# An antibody Fv against a response regulator receiver protein

A lysine at the start of a helix was the most distinctive residue of this site on a response regulator receiver protein from the Terrabacteria group. In the starting model, acidic side chains of an antibody Fv gathered around its positive charge. All effects described here were computed from the interfaces of predicted structures; nothing was measured.

Target sequence: MLVPNHSPLILVVEDAPDNQVLVEQVFQDSGYQVTCIQDGQAALDWLETNHPNLILLDLSLPEIDGWEVARQLKASDRTAQIPIIAVTAHAMKGDKESAIASGCDDYLTKPLDIDLLEACVKLWLDKQWEEDS

Starting Fv: VH: QVQLQESGAELMKPGASVKLSCKTSGYNYPNYDIEWLKQRPGHGLEWVGEIDPALNIIKYNEKFKGRATFTADTSSNMAYMQLSSLTTEDSAIYYCARIDYKPMILESYWGQGTSVTVSS VL: DIVMTQSPSSLSVSAGEKVTLSCKSSQSLLNEPGNLNNVAWYQQKPGQAPKLLIYGASTRASGVPDRFTGSGSGTDFTLTISSVQAEDLAVYYCQNRFTDTLTFGAGTKLELK

Antibody residues are marked HC (heavy chain) or LC (light chain), and unmarked residues belong to the target. Numbering is sequential along each chain and follows no antibody scheme.

The lysine, Lys93, formed salt bridges with HC Asp33, HC Glu35 and HC Glu50. Further along the helix, Glu97 paired with LC Arg97. Each candidate was made from, and compared with, the best design so far, called the reference.

## Candidate 1

With HC p.Tyr101Asp + LC p.Leu102Phe, predicted affinity fell sharply. HC Tyr101, in CDR-H3, had rested against Glu97, Ile100 and Ala101, and LC Leu102 against Lys93. The candidate could not be placed reliably on the target. Exchanging a broad ring for a carboxylate beside Glu97 may have cost packing and added repulsion, although the phenylalanine could also have contributed.

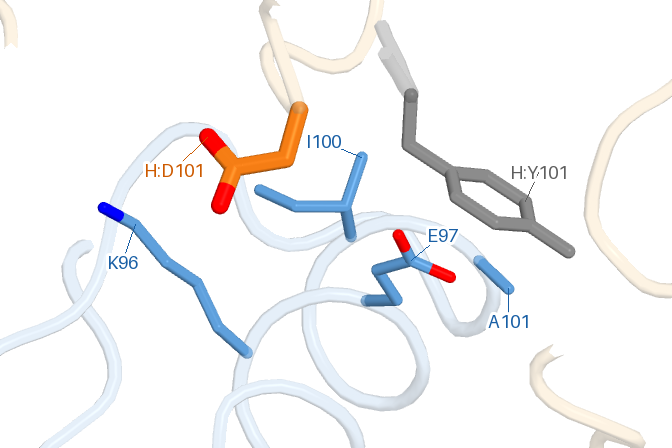
HC p.Tyr101Asp is shown with the old side chain gray, the new one orange, and target residues Lys96, Glu97, Ile100 and Ala101 blue. Only one of the repeated predictions is pictured each time, with dashes for its possible hydrogen bonds; the text goes by what most predictions agree on, which may be fewer bonds.

## Candidate 2

LC p.Leu36Trp + LC p.Thr99Ser ranked far worse than the starting Fv. LC Leu36, in CDR-L1, had touched Ser98, while LC Thr99, in CDR-L3, had met Met92. No dependable complex emerged, so crowding by the large indole and loss of the threonine methyl were only possible explanations.

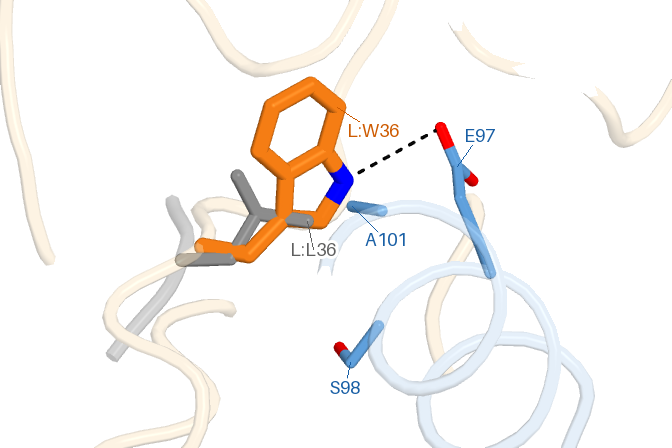
LC p.Leu36Trp appears beside Glu97, Ser98 and Ala101.

## Candidate 3

LC p.Pro33Asn + LC p.Leu36Glu gave a much poorer predicted binder. The original CDR-L1 residues had leaned on Trp67 and Ser98, respectively, and the new binding geometry was uncertain. Proline stiffens a loop and stacks well on aromatic rings, so these polar replacements may have sacrificed both shape and nonpolar contact.

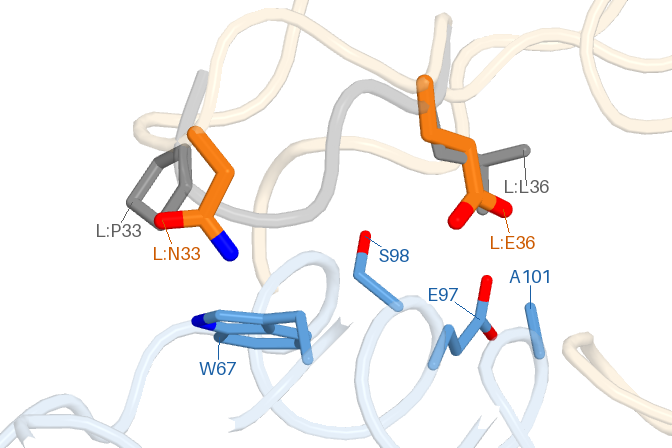
LC p.Pro33Asn + LC p.Leu36Glu is overlaid on the reference pose near Trp67, Glu97, Ser98 and Ala101.

## Candidate 4

The predicted effect of HC p.Asp100Ala + HC p.Tyr101Arg + LC p.Leu36Arg was strongly negative. HC Asp100 had made no lasting target contact, but the tyrosine and leucine had covered the helix between Glu97 and Ala101. Flexible, charged arginines perhaps replaced that packing poorly, though there was no trustworthy model to confirm it.

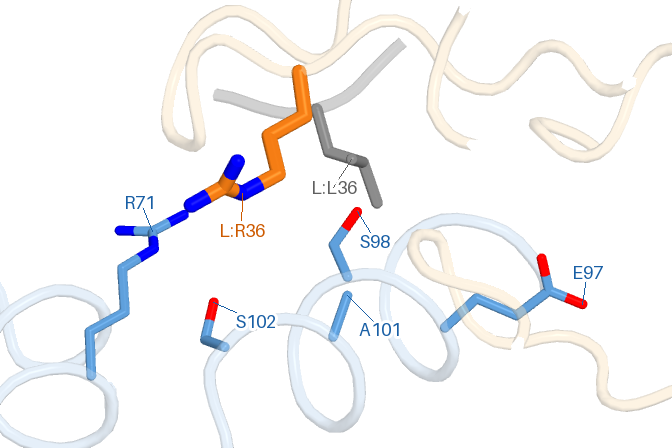
LC p.Leu36Arg is superimposed on the reference pose beside Arg71, Glu97, Ser98 and Ala101.

## Candidate 5

HC p.Asp33Gln + HC p.Ile34Met + HC p.Met104Phe ranked better and became the reference. HC Phe104 kept the methionine's backbone hydrogen bond to Ile100 and its contact with Gly103, while also reaching Lys74 and Ser102. HC Gln33 held Lys93 by a hydrogen bond in place of a salt bridge, and HC position 34 made no regular contact before or after. Elsewhere, LC Asn31 lost its hydrogen bond to the Gly94 backbone. The ring's wider coverage plausibly helped, but no mutation was tested alone.

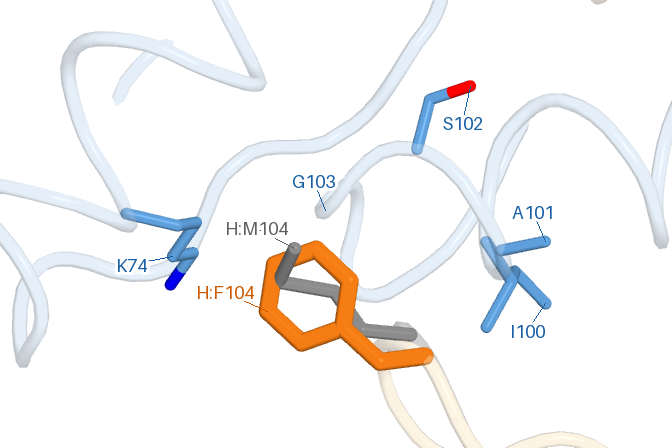
HC p.Met104Phe is drawn with Lys74, Ile100, Ser102 and Gly103.

## Candidate 6

Predicted affinity fell with HC p.Asp52Arg + LC p.Leu36Glu. HC Arg52 formed a salt bridge with Asp106, where the aspartate had lacked a partner, but also approached the positive Lys96. LC Glu36 paired with Arg71 and lay against Ser98 and Ala101. The Fv shifted, gaining CDR-H1 contacts with Lys96, Leu123 and Lys127, while HC Gln33 and HC Glu50 released Lys93 and HC Ala54 left Leu123. The new ion pairs apparently did not repay those losses.

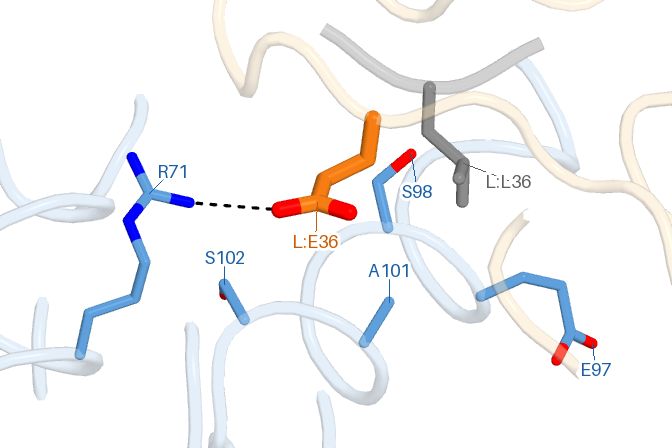
LC p.Leu36Glu is shown among Arg71, Glu97, Ser98 and Ala101.

## Candidate 7

HC p.Leu106Arg + LC p.Leu36Glu was a far poorer predicted binder than the reference. HC Leu106 had no consistent target partner, whereas LC Leu36 had sat against Ser98. Without a credible model of the new complex, contacts could not explain the result, although LC Leu36 had again been replaced in a losing candidate.

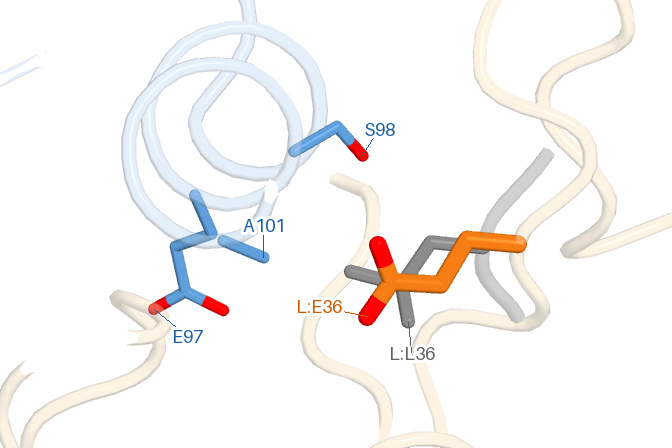
LC p.Leu36Glu is laid over the reference pose next to Glu97, Ser98 and Ala101.

## Candidate 8

HC p.Ile57Val + LC p.Thr99Asp + LC p.Leu102Trp ranked far worse. The first two positions only grazed the target before and after. LC Trp102 gave up the leucine's packing against Lys93 and merely brushed Glu97. HC Gln33 lost its hydrogen bond to Lys93, and HC Phe104 lost both its backbone bond to Ile100 and its contact with Ser102. A bulky ring beside the lysine may have unsettled the surrounding interface.

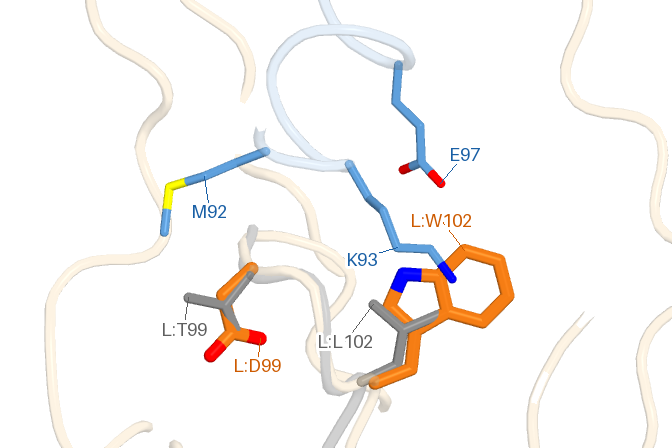
LC p.Leu102Trp + LC p.Thr99Asp appears with Met92, Lys93 and Glu97.

## Candidate 9

With HC p.Gln33Glu + HC p.Asp52Arg, predicted affinity rose, and both mutations were carried forward. HC Glu33 replaced the hydrogen bond to Lys93 with salt bridges to Lys93 and Lys96. HC Arg52 again paired with Asp106 close to Lys96. HC Pro103 gained contact with Asp105, while HC Asn31 left Lys127. The same arginine had been part of the poorer candidate 6, suggesting that context mattered: here the glutamate may have offset repulsion from Lys96, and LC Leu36 was intact.

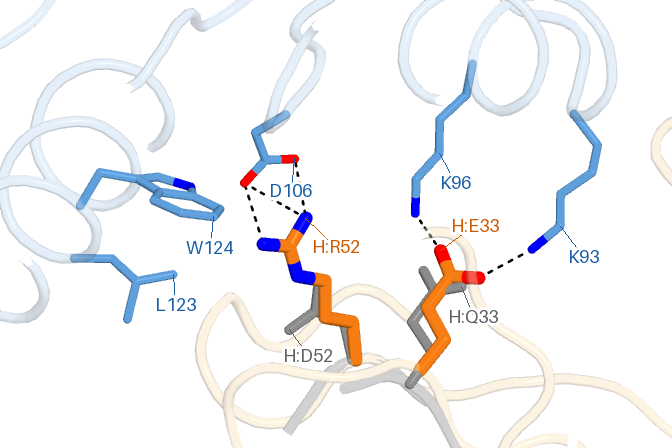
HC p.Gln33Glu + HC p.Asp52Arg is shown with Lys93, Lys96, Asp106, Leu123 and Trp124.

## Candidate 10

LC p.Asn31Phe + LC p.Arg97Trp + LC p.Phe98Glu had a negative predicted effect. The hydrogen bond from LC Asn31 to Asp95 and the salt bridge from LC Arg97 to Glu97 gave way to aromatic packing around Glu97. Backbone hydrogen bonds from CDR-L3 to Lys93 and Gly94 also disappeared. In a shifted pose, LC Glu98 paired with Lys93 while HC Glu33 and HC Glu50 lost it. The added packing seemed a poor exchange for the directional polar network.

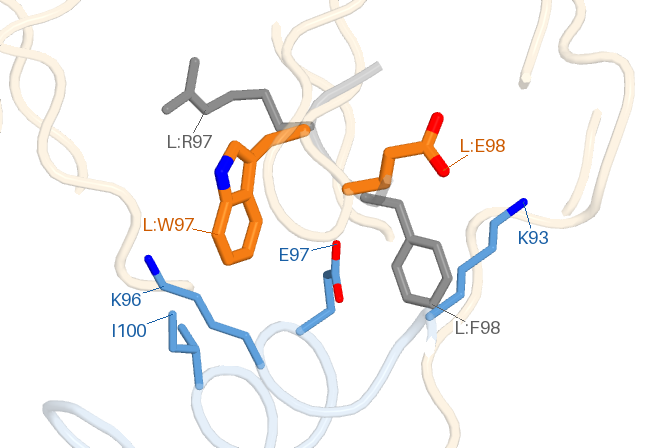
LC p.Arg97Trp + LC p.Phe98Glu is drawn near Lys93, Lys96, Glu97 and Ile100, with the reference Fv laid onto the new pose.

## Candidate 11

Predicted affinity fell steeply with HC p.Leu55Phe + LC p.Arg97Tyr + LC p.Asp100Thr. HC Leu55, in CDR-H2, had nestled against Leu116, Ala119 and Cys120, LC Arg97 had paired with Glu97, and LC Asp100 had only skimmed the target. No reliable arrangement was found. Tyrosine cannot supply the arginine's charge, and phenylalanine may have fitted the hydrophobic patch less well.

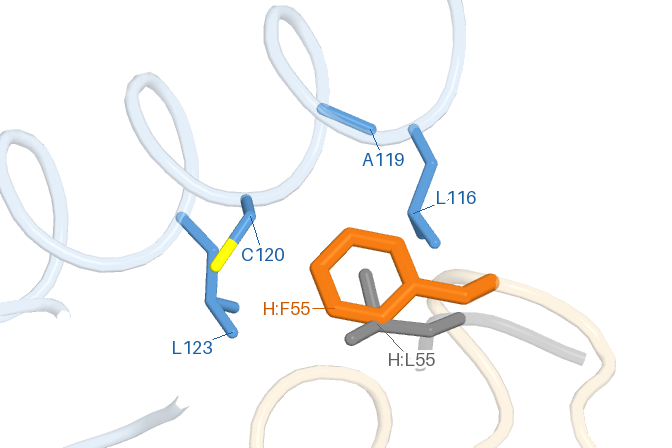
HC p.Leu55Phe is shown with Leu116, Ala119, Cys120 and Leu123.

## Candidate 12

HC p.Glu33Arg + HC p.Tyr101Asn + LC p.Leu36Asp ranked much worse. The mutations reversed the charge facing Lys93 and Lys96 and shortened side chains that had covered Glu97, Ser98, Ile100 and Ala101. Repulsion and lost packing were both plausible causes, but the candidate's placement was too uncertain to show either.

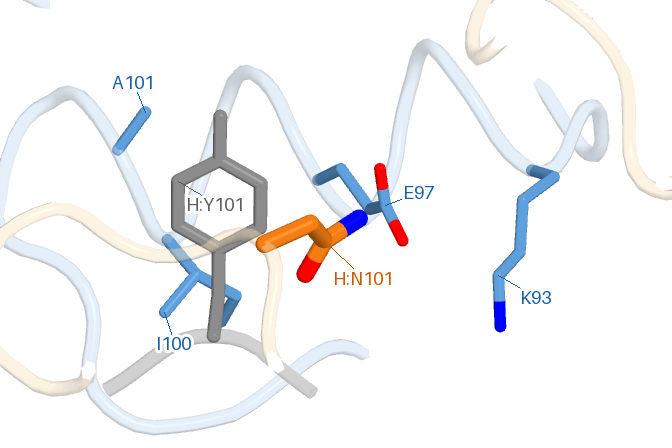
HC p.Tyr101Asn is overlaid on the reference pose beside Lys93, Glu97, Ile100 and Ala101.

## Candidate 13

A much poorer predicted binder resulted from HC p.Glu33Asp + HC p.Phe104Gly + LC p.Leu36Glu. HC Asp33 still bridged Lys93 and Lys96. HC Gly104, however, lost the ring's contacts with Lys74, Ser102 and Gly103, along with the backbone bond to Ile100, and LC Glu36 scarcely reached Ser98. HC Pro103 also came away from Gly103 and Asp105, and LC Phe98 stopped packing against Gly94. Since the salt bridges survived, lost packing and a more flexible CDR-H3 seemed the likelier causes.

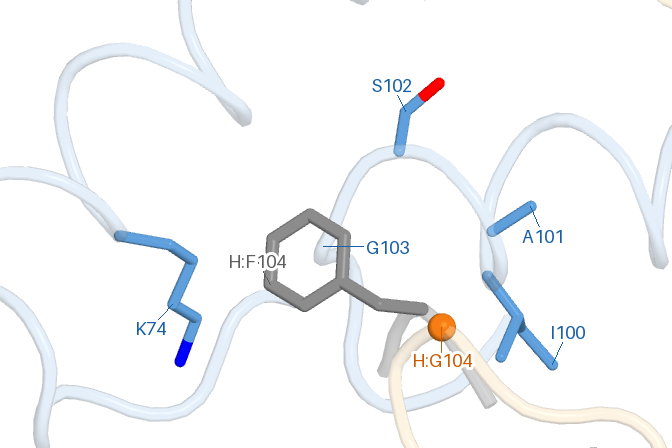
HC p.Phe104Gly appears with Lys74, Ile100, Ser102 and Gly103.

## Candidate 14

The predicted effect of HC p.Tyr29Ser + HC p.Ile99Thr + HC p.Leu106Arg was positive, making this the new reference. None of the replaced residues had steadily touched the target. Of the new ones, only HC Arg106 did, lying along Glu97 and forming a salt bridge with it. HC Pro30 gained packing against Leu123 and Trp124, and HC Asn31 a hydrogen bond to the Asp105 backbone, while HC Tyr101 left Ala101.

The gain could have come from the ion pair, a resettled CDR-H1, or both. The arginine's presence here suggested that LC Glu36 had been the liability in candidate 7, although the backgrounds differed.

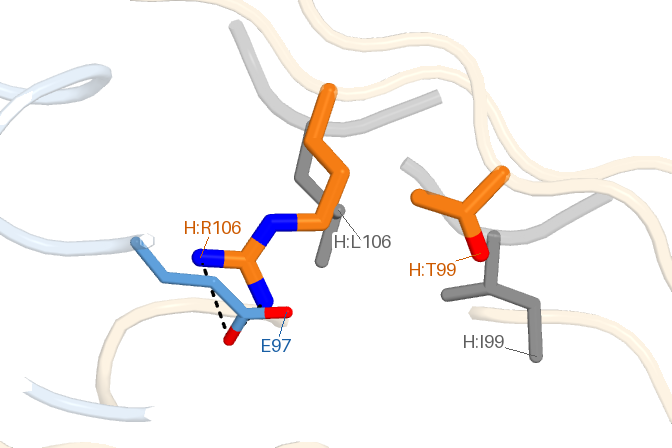
HC p.Leu106Arg + HC p.Ile99Thr is drawn with Glu97.

## Candidate 15

HC p.Ser29Ile + HC p.Leu55Val + LC p.Arg97Lys ranked far worse. HC Ser29 had made no steady contact, and the new complex could not be modelled with confidence. Valine may have been too short for the patch of Leu116, Ala119 and Cys120, and lysine may not have reproduced the arginine's geometry against Glu97.

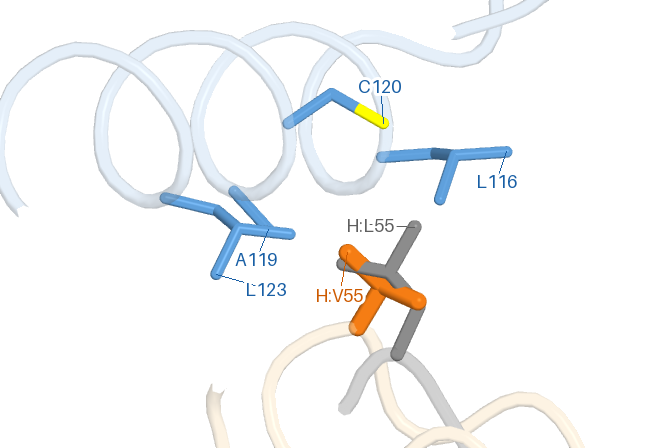
HC p.Leu55Val is shown beside Leu116, Ala119, Cys120 and Leu123.

## The final design and the target's preferences

Candidate 14 was the best overall, a far better predicted binder than the starting Fv, with a confidently modelled interface. It carried HC p.Tyr29Ser + HC p.Asp33Glu + HC p.Ile34Met + HC p.Asp52Arg + HC p.Ile99Thr + HC p.Met104Phe + HC p.Leu106Arg and an unchanged light chain.

Final Fv: VH: QVQLQESGAELMKPGASVKLSCKTSGYNSPNYEMEWLKQRPGHGLEWVGEIRPALNIIKYNEKFKGRATFTADTSSNMAYMQLSSLTTEDSAIYYCARTDYKPFIRESYWGQGTSVTVSS VL: DIVMTQSPSSLSVSAGEKVTLSCKSSQSLLNEPGNLNNVAWYQQKPGQAPKLLIYGASTRASGVPDRFTGSGSGTDFTLTISSVQAEDLAVYYCQNRFTDTLTFGAGTKLELK

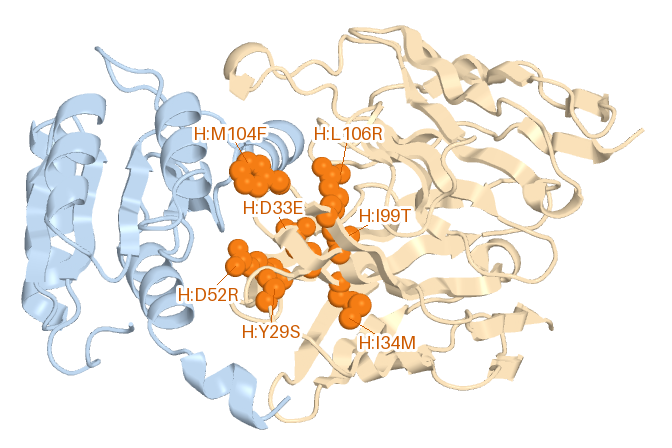
The final complex is shown with the target pale blue, the Fv pale orange, and side chains that differ from the start as orange spheres.

The predictions favored matched charges: glutamates at HC 33 and HC 50 for Lys93, arginines at LC 97 and HC 106 for Glu97, and an arginine at HC 52 for Asp106. Backbone hydrogen bonds from CDR-L3 to Lys93 and Gly94, and from HC 104 to Ile100, accompanied these pairs.

Around that polar center they favored close packing. Aromatic rings at HC 101 and HC 104 covered the surface from Glu97 to Gly103, and HC Pro30 and LC Pro33 met Trp124 and Trp67. Leucines suited HC 55, LC 36 and LC 102, against the Leu116 patch, Ser98 and Lys93, respectively.

Because mutations always came in groups, preferences at single positions remained inferences. With that caution, the predictions argued against charged or bulky replacements for LC Leu36, aromatics at LC 102, removing the rings at HC 101 or HC 104, replacing HC Leu55 or LC Arg97, and gaining new contacts at the cost of the heavy chain's hold on Lys93.